# Side-chain preferences of a nanobody modelled against KAT6B

The target was a segment of human histone acetyltransferase KAT6B: GSHMDPIPICSFCLGTKESNREKKPEELLSCADCGSSGHPSCLKFCPELTTNVKALRWQCIECKTCSACRVQGRNADNMLFCDSCDRGFHMECCDPPLSRMPKGMWICQVCRPKKK

The starting binder was a nanobody (VHH): EVQLVESGGGLVQPGGSLRLSCAASGFTISSYTMAWFRQAPGKEREGVSGINPDSGVTYYADSVKGRFTISSDNAKNTVYLQMNSLRPEDTAVYYCARAGRPIFNPLLARFYRYWGKGTLVTVSS

Backbone model:
Amino acid sequence: GSHMDPIPICSFCLGTKESNREKKPEELLSCADCGSSGHPSCLKFCPELTTNVKALRWQCIECKTCSACRVQGRNADNMLFCDSCDRGFHMECCDPPLSRMPKGMWICQVCRPKKK
Amino acid sequence: EVQLVESGGGLVQPGGSLRLSCAASGFTISSYTMAWFRQAPGKEREGVSGINPDSGVTYYADSVKGRFTISSDNAKNTVYLQMNSLRPEDTAVYYCARAGRPIFNPLLARFYRYWGKGTLVTVSS
């Protein structure tokens, strides 16, 4: 596996950590694999998601591997992304496995509250 | 409902020009990366050009750089592909697509969730 140094420029607005689209400071999120970076606002991450992602080894959508099986697989279109932590899971790797793409918000098995 | 409707394809002689349009409905194009892909018979679908309409950042495949120009009109919710100096190898069905999420490499087809039905461009004498 490769590890690229973080690129200090947002790929979406071309700003730095000193200037997002609103010309305000905003720290970049960087892919742990390829180093590509974006402001959370450009990635459309809400503050709660941003906080959780910063606590993880975050992968961009292009480098994302499934958190259960640890590969991208041939059909990345079947991967779900957790609205709480941005972990990826193939539909068949969910617990329970899913046969249909969920509508709306989806929270992965790692982030769901424990069952009682 | 998300819809993408391409238009502007046709038959053109080598060296000619065409302008493709992609009219979008069900979403605001300024919020999403938009791209053009093409597929020639017997070939895999390939990325041609992409745009982030909010920032105006554009991307081009090496094979079309300098000849094709992607643009958008947010007021009309429409993305365009101006194709100049057309060659026979540009013959393909051209598809407009919208990404599901922000992506760093906008020319990778596997990350696009929504597709138009395509418009045929034929470059032949």

Residues are numbered sequentially along each chain, without an antibody numbering scheme. In the starting model, the binder's CDR2 lay against target loop residues F12, L14 and R21. Its CDR3 reached F12 too, and covered a surface that included target S36, S37, L43, W58, C60, I61 and E62. All structures and binding outcomes described here are predictions, with no experimental measurement behind them.

## The surface around target F12 and L14

The first candidate carried P102D, and with this swap present the binder's hold was predicted to loosen. Proline, in CDR3, had rested against target F12, L43 and K44, whereas the aspartate variant could not be placed reliably. A charge probably suited this largely nonpolar patch poorly, despite the nearby lysine.

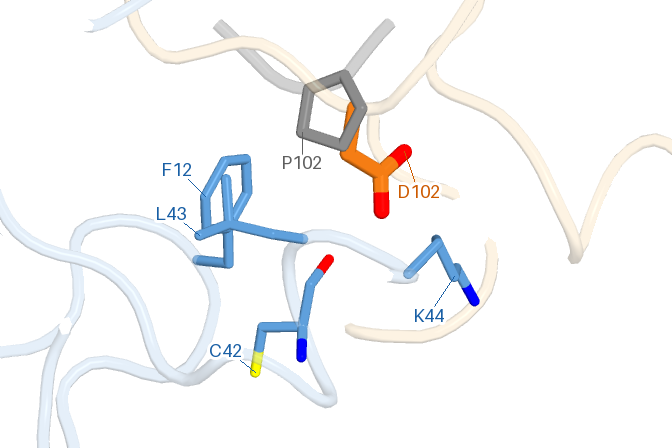
P102D beside target F12, C42, L43 and K44, with the old side chain in gray, the new one in orange and target residues in blue. Throughout, dashed lines are the polar contacts of just the one model drawn; the discussion ignores those that don't recur across predictions.

The next change was N52D, in CDR2, and its computed effect was a looser hold. Asparagine had only grazed target F12 and R21, and aspartate left the binding arrangement uncertain. Any attraction to R21 apparently did not help, although such faint contacts explained little.

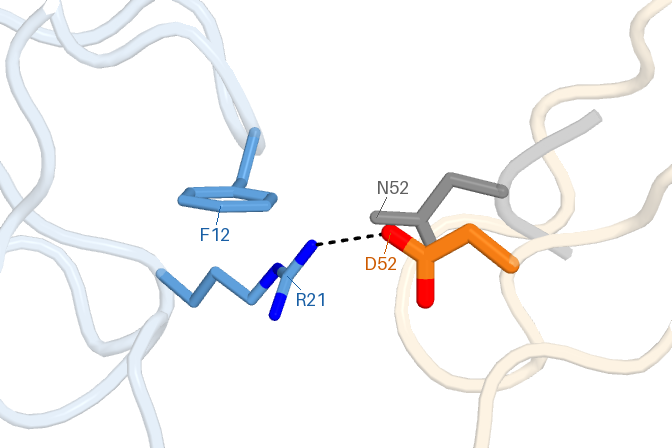
N52D with target F12 and R21.

If tested, V57S was expected to come out behind the running best. Valine, also in CDR2, had leaned on target L14, and no dependable complex emerged with serine. A small polar side chain probably offered the leucine too little nonpolar surface.

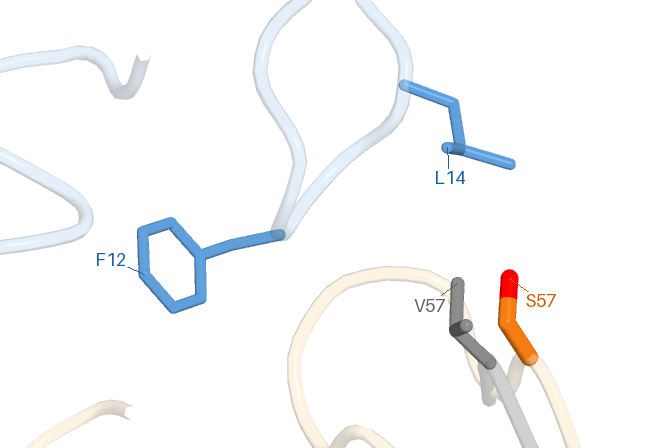
V57S with target F12 and L14.

Following V57W, the nanobody was predicted to bind less tightly. Valine's contact with target L14 again gave way to an uncertain placement. Tryptophan has ample nonpolar surface, so size or shape seemed to matter too. The starting design remained the running best.

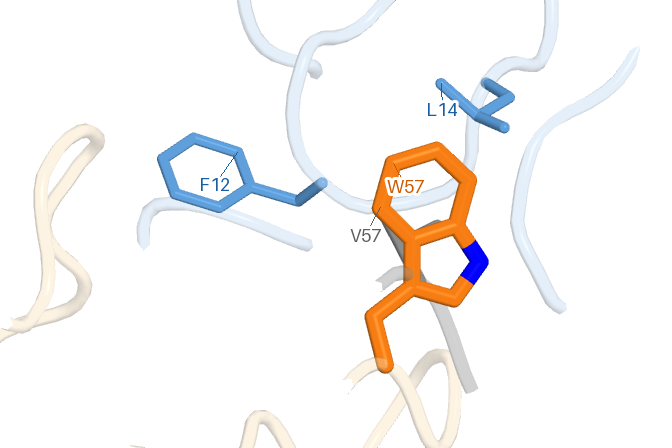
V57W beside target F12 and L14.

## CDR3 at target I61

Carrying I103L, the binder was predicted to engage the target more readily, and this candidate became the running best. Both isoleucine and leucine lay against target I61. Leucine branches farther from the backbone and may have fitted more comfortably, but the unchanged contact did not account for the gain.

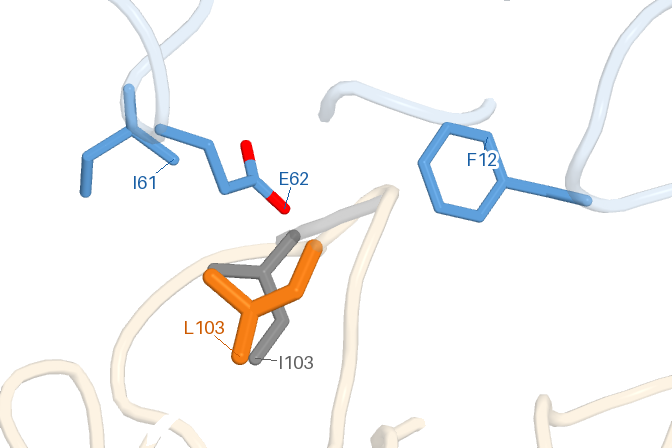
I103L with target F12, I61 and E62.

## CDR1 near target K44

The S31E variant was compared with the running best, and its predicted binding was judged equivalent. Glutamate, like serine, merely brushed target K44. The opposite charges formed no salt bridge in the model, and the swap was not kept.

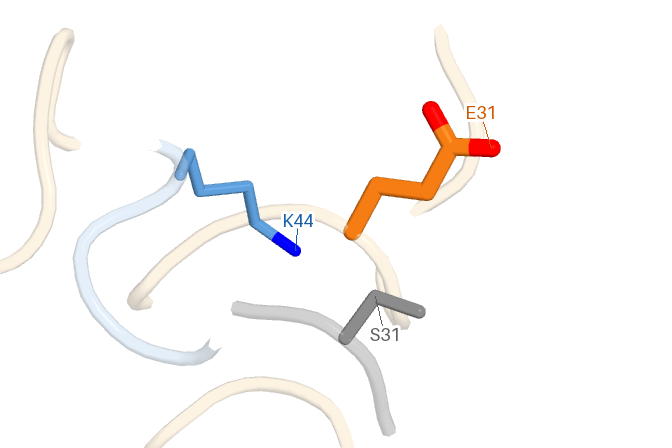
S31E with target K44.

With Y32Q in place, the binder's hold was expected to stay about the same. Neither tyrosine nor glutamine touched the target consistently, which suggested a peripheral position. A contact between binder S55 and target C13 disappeared at no evident cost, and Y32 was retained.

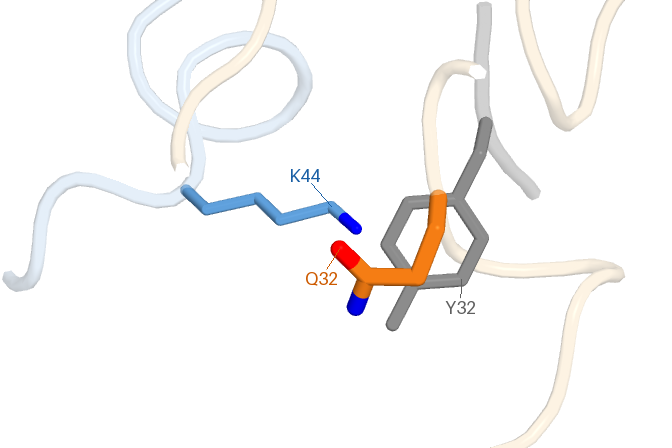
Y32Q with target K44.

## CDR2 at target S11 and F12

For N52Y, the computed effect was a far tighter hold, and the swap joined I103L in the running best. Before the swap, asparagine had come to touch target F12 and hydrogen-bond to the backbone of target S11. Tyrosine gave up that bond but stayed against F12, while binder V57 gained contacts with target F12 and C13. Contact between aromatic rings, together with a closer seating of CDR2, plausibly outweighed the lost bond.

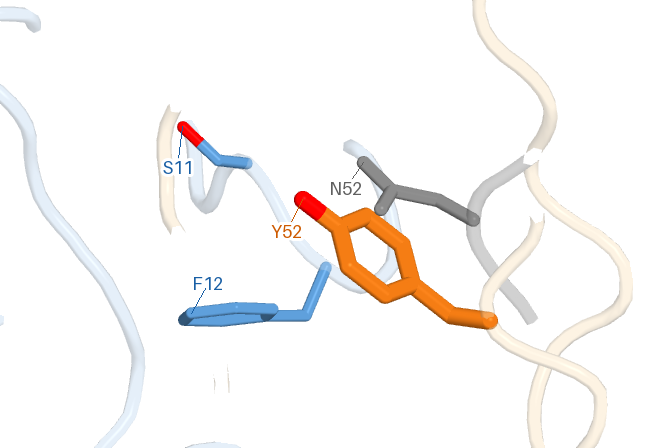
N52Y with target S11 and F12.

## CDR3 at target W58, C60 and E62

Were N105P tested, it was expected to fall far behind the running best. The backbone of binder N105 had hydrogen-bonded to target E62, and the proline variant found no convincing position on the target. Proline lacks an amide hydrogen and restricts backbone geometry, either of which could have disrupted this pairing.

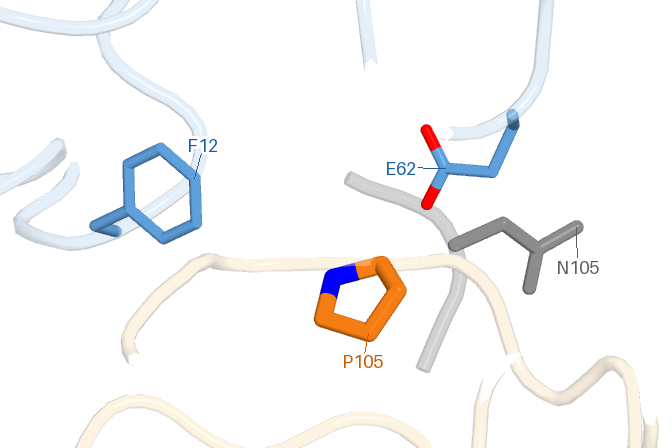
N105P laid onto the earlier design's pose, with target F12 and E62.

Following F104Y, modelled binding was much less tight. Phenylalanine had nestled among target S11, F12, S36, S37, G38, W58 and C60, with a backbone hydrogen bond to E62. Tyrosine preserved most of this but exchanged G38 for L43, and binder V57 lost its contact with target F12. The pocket may have lacked room for the hydroxyl, shifting the ring and disturbing CDR2.

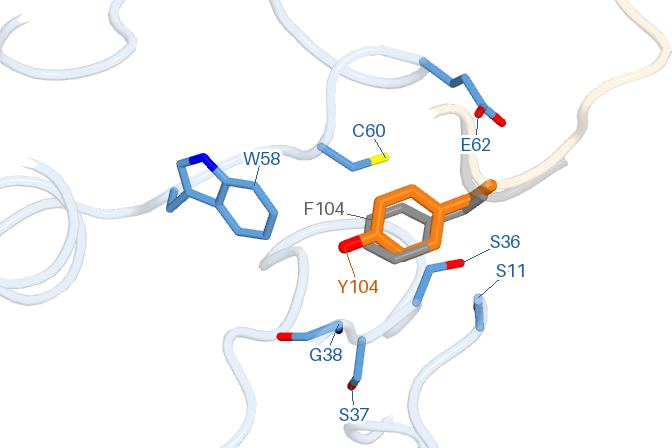
F104Y among target S11, S36, S37, G38, W58, C60 and E62.

## The flanks at target L14 and D86

Bearing V57N, the binder was predicted to bind less readily. Valine had spanned target F12, C13 and L14, of which asparagine kept only L14, while adding a hydrogen bond to the backbone of target S11. The new bond apparently did not repay the lost packing. Together with the serine and tryptophan results, this pointed to a preference for a compact nonpolar residue.

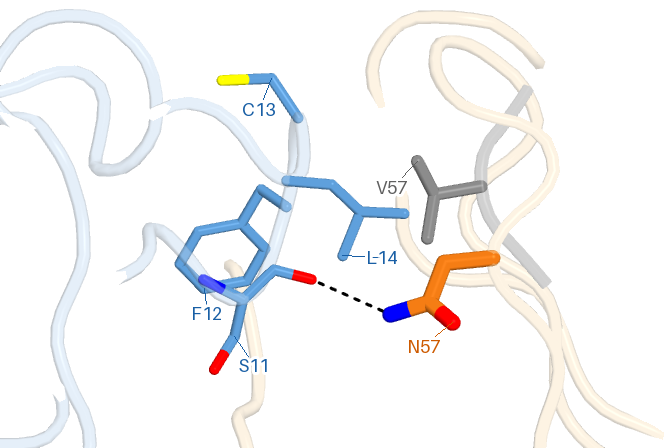
V57N with target S11, F12, C13 and L14.

Set against the running best, the R101N variant was judged equivalent in computed binding. Arginine had touched target I61 and F81 and formed a salt bridge with D86, whereas asparagine retained only I61. The salt bridge thus seemed to contribute little overall, perhaps because water competed for both charges. R101 stayed in the design.

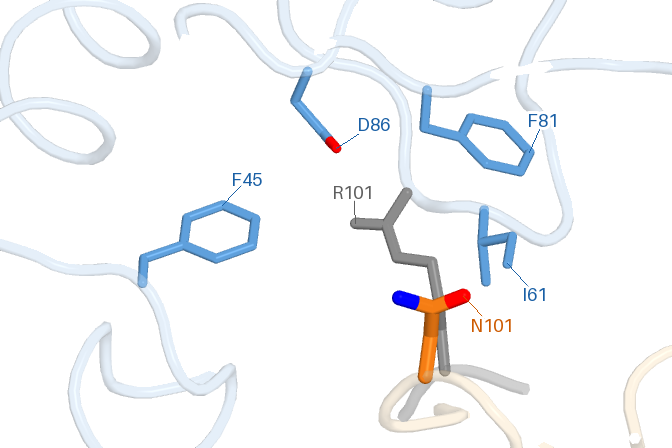
R101N with target F45, I61, F81 and D86.

## The nonpolar stretch of CDR3

Provided F104I was present, the binder's hold was predicted to loosen greatly. Isoleucine kept the backbone bond to target E62 and still met S11, F12, S36 and C60, but it no longer reached S37, G38 or W58. The shorter, branched side chain probably underfilled a pocket that, given the tyrosine result, appeared closely matched to phenylalanine.

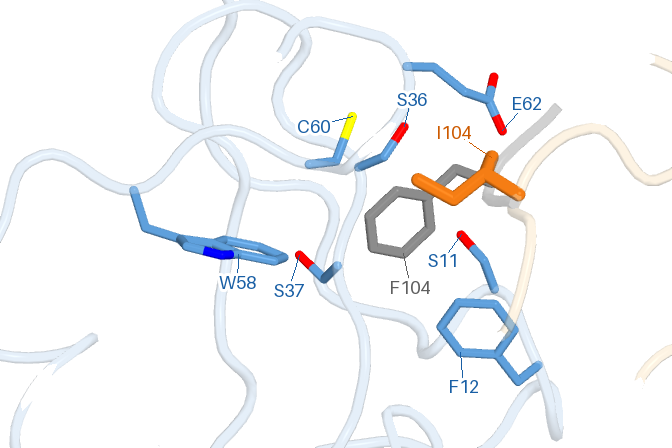
F104I among target S11, F12, S36, S37, W58, C60 and E62.

The change P102G gave a much looser modelled hold. In the running best, proline sat against target F12 and L43, and with glycine the complex could not be modelled with confidence. Glycine removes both nonpolar surface and backbone restraint. Since aspartate had also fared worse, the proline ring may have served both to cover the patch and to shape the loop.

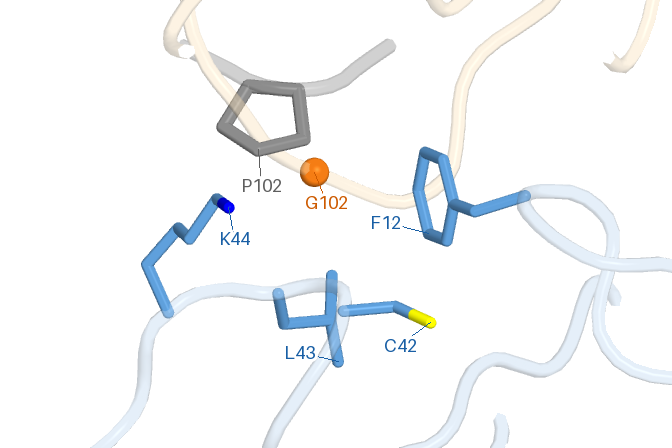
P102G laid onto the earlier design's pose, with target F12, C42, L43 and K44.

If put to the test, L103K was expected to trail the running best by a wide margin. Leucine had covered target I61, while the lysine variant had no trustworthy placement. The likely cost lay in bringing a charged group against a hydrophobic side chain.

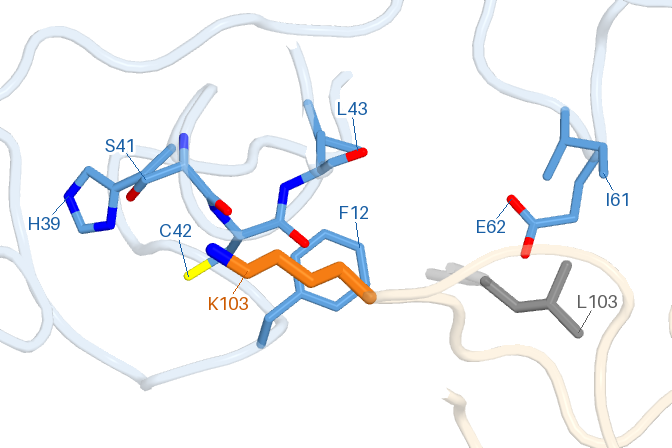
L103K laid onto the earlier design's pose, with target F12, H39, S41, C42, L43, I61 and E62.

Following L103I, which restored the starting residue, the binder was predicted to bind about as tightly as the running best, so leucine stayed. Both side chains again met target I61. Leucine's earlier advantage did not reappear with binder Y52 present. The contacts did not explain this difference, and the preference between the two isomers remained doubtful.

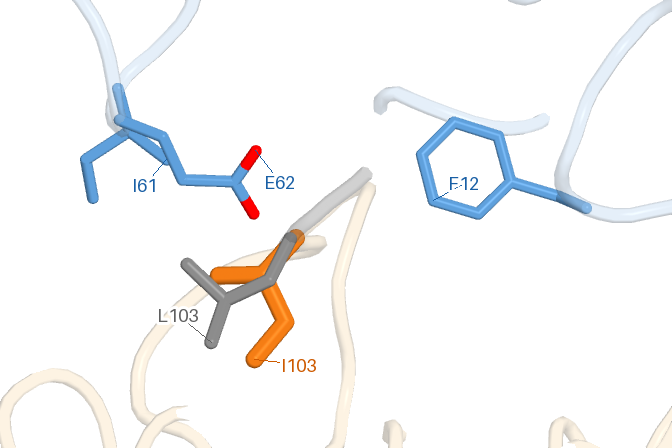
L103I with target F12, I61 and E62.

## The interface as a whole

The best design overall was N52Y/I103L, whose predicted binding was far better than that of the start, although its modelled interface was only moderately certain.

Its sequence was: EVQLVESGGGLVQPGGSLRLSCAASGFTISSYTMAWFRQAPGKEREGVSGIYPDSGVTYYADSVKGRFTISSDNAKNTVYLQMNSLRPEDTAVYYCARAGRPLFNPLLARFYRYWGKGTLVTVSS

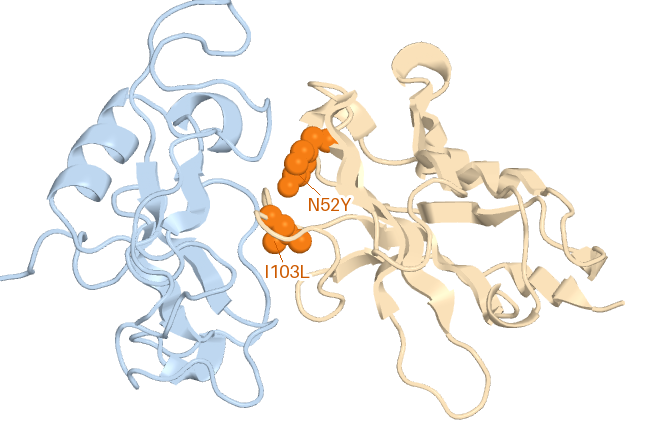
The whole final complex, with the target in pale blue, the binder in pale orange and the N52Y/I103L side chains as orange spheres.

The predictions favored a binder anchored by CDR3. This meant proline at 102 against target F12 and L43, leucine or isoleucine at 103 against target I61, and phenylalanine at 104 in the pocket bordered by target S37, G38 and W58, with the backbone at 104 and 105 available to bond to target E62. In CDR2 they favored tyrosine at 52 against target F12, and a compact valine at 57 across target F12, C13 and L14.

They disfavored aspartate at binder positions 52 and 102, lysine at 103, polar or very bulky residues at 57, and either an added hydroxyl or the loss of the ring at 104. Glycine at 102 and proline at 105, which alter backbone freedom, were especially costly. Binder positions 31, 32 and 101 each tolerated the one swap tried. On the whole, predicted binding appeared to depend more on well-fitted nonpolar and aromatic contacts than on charge pairing at the margins.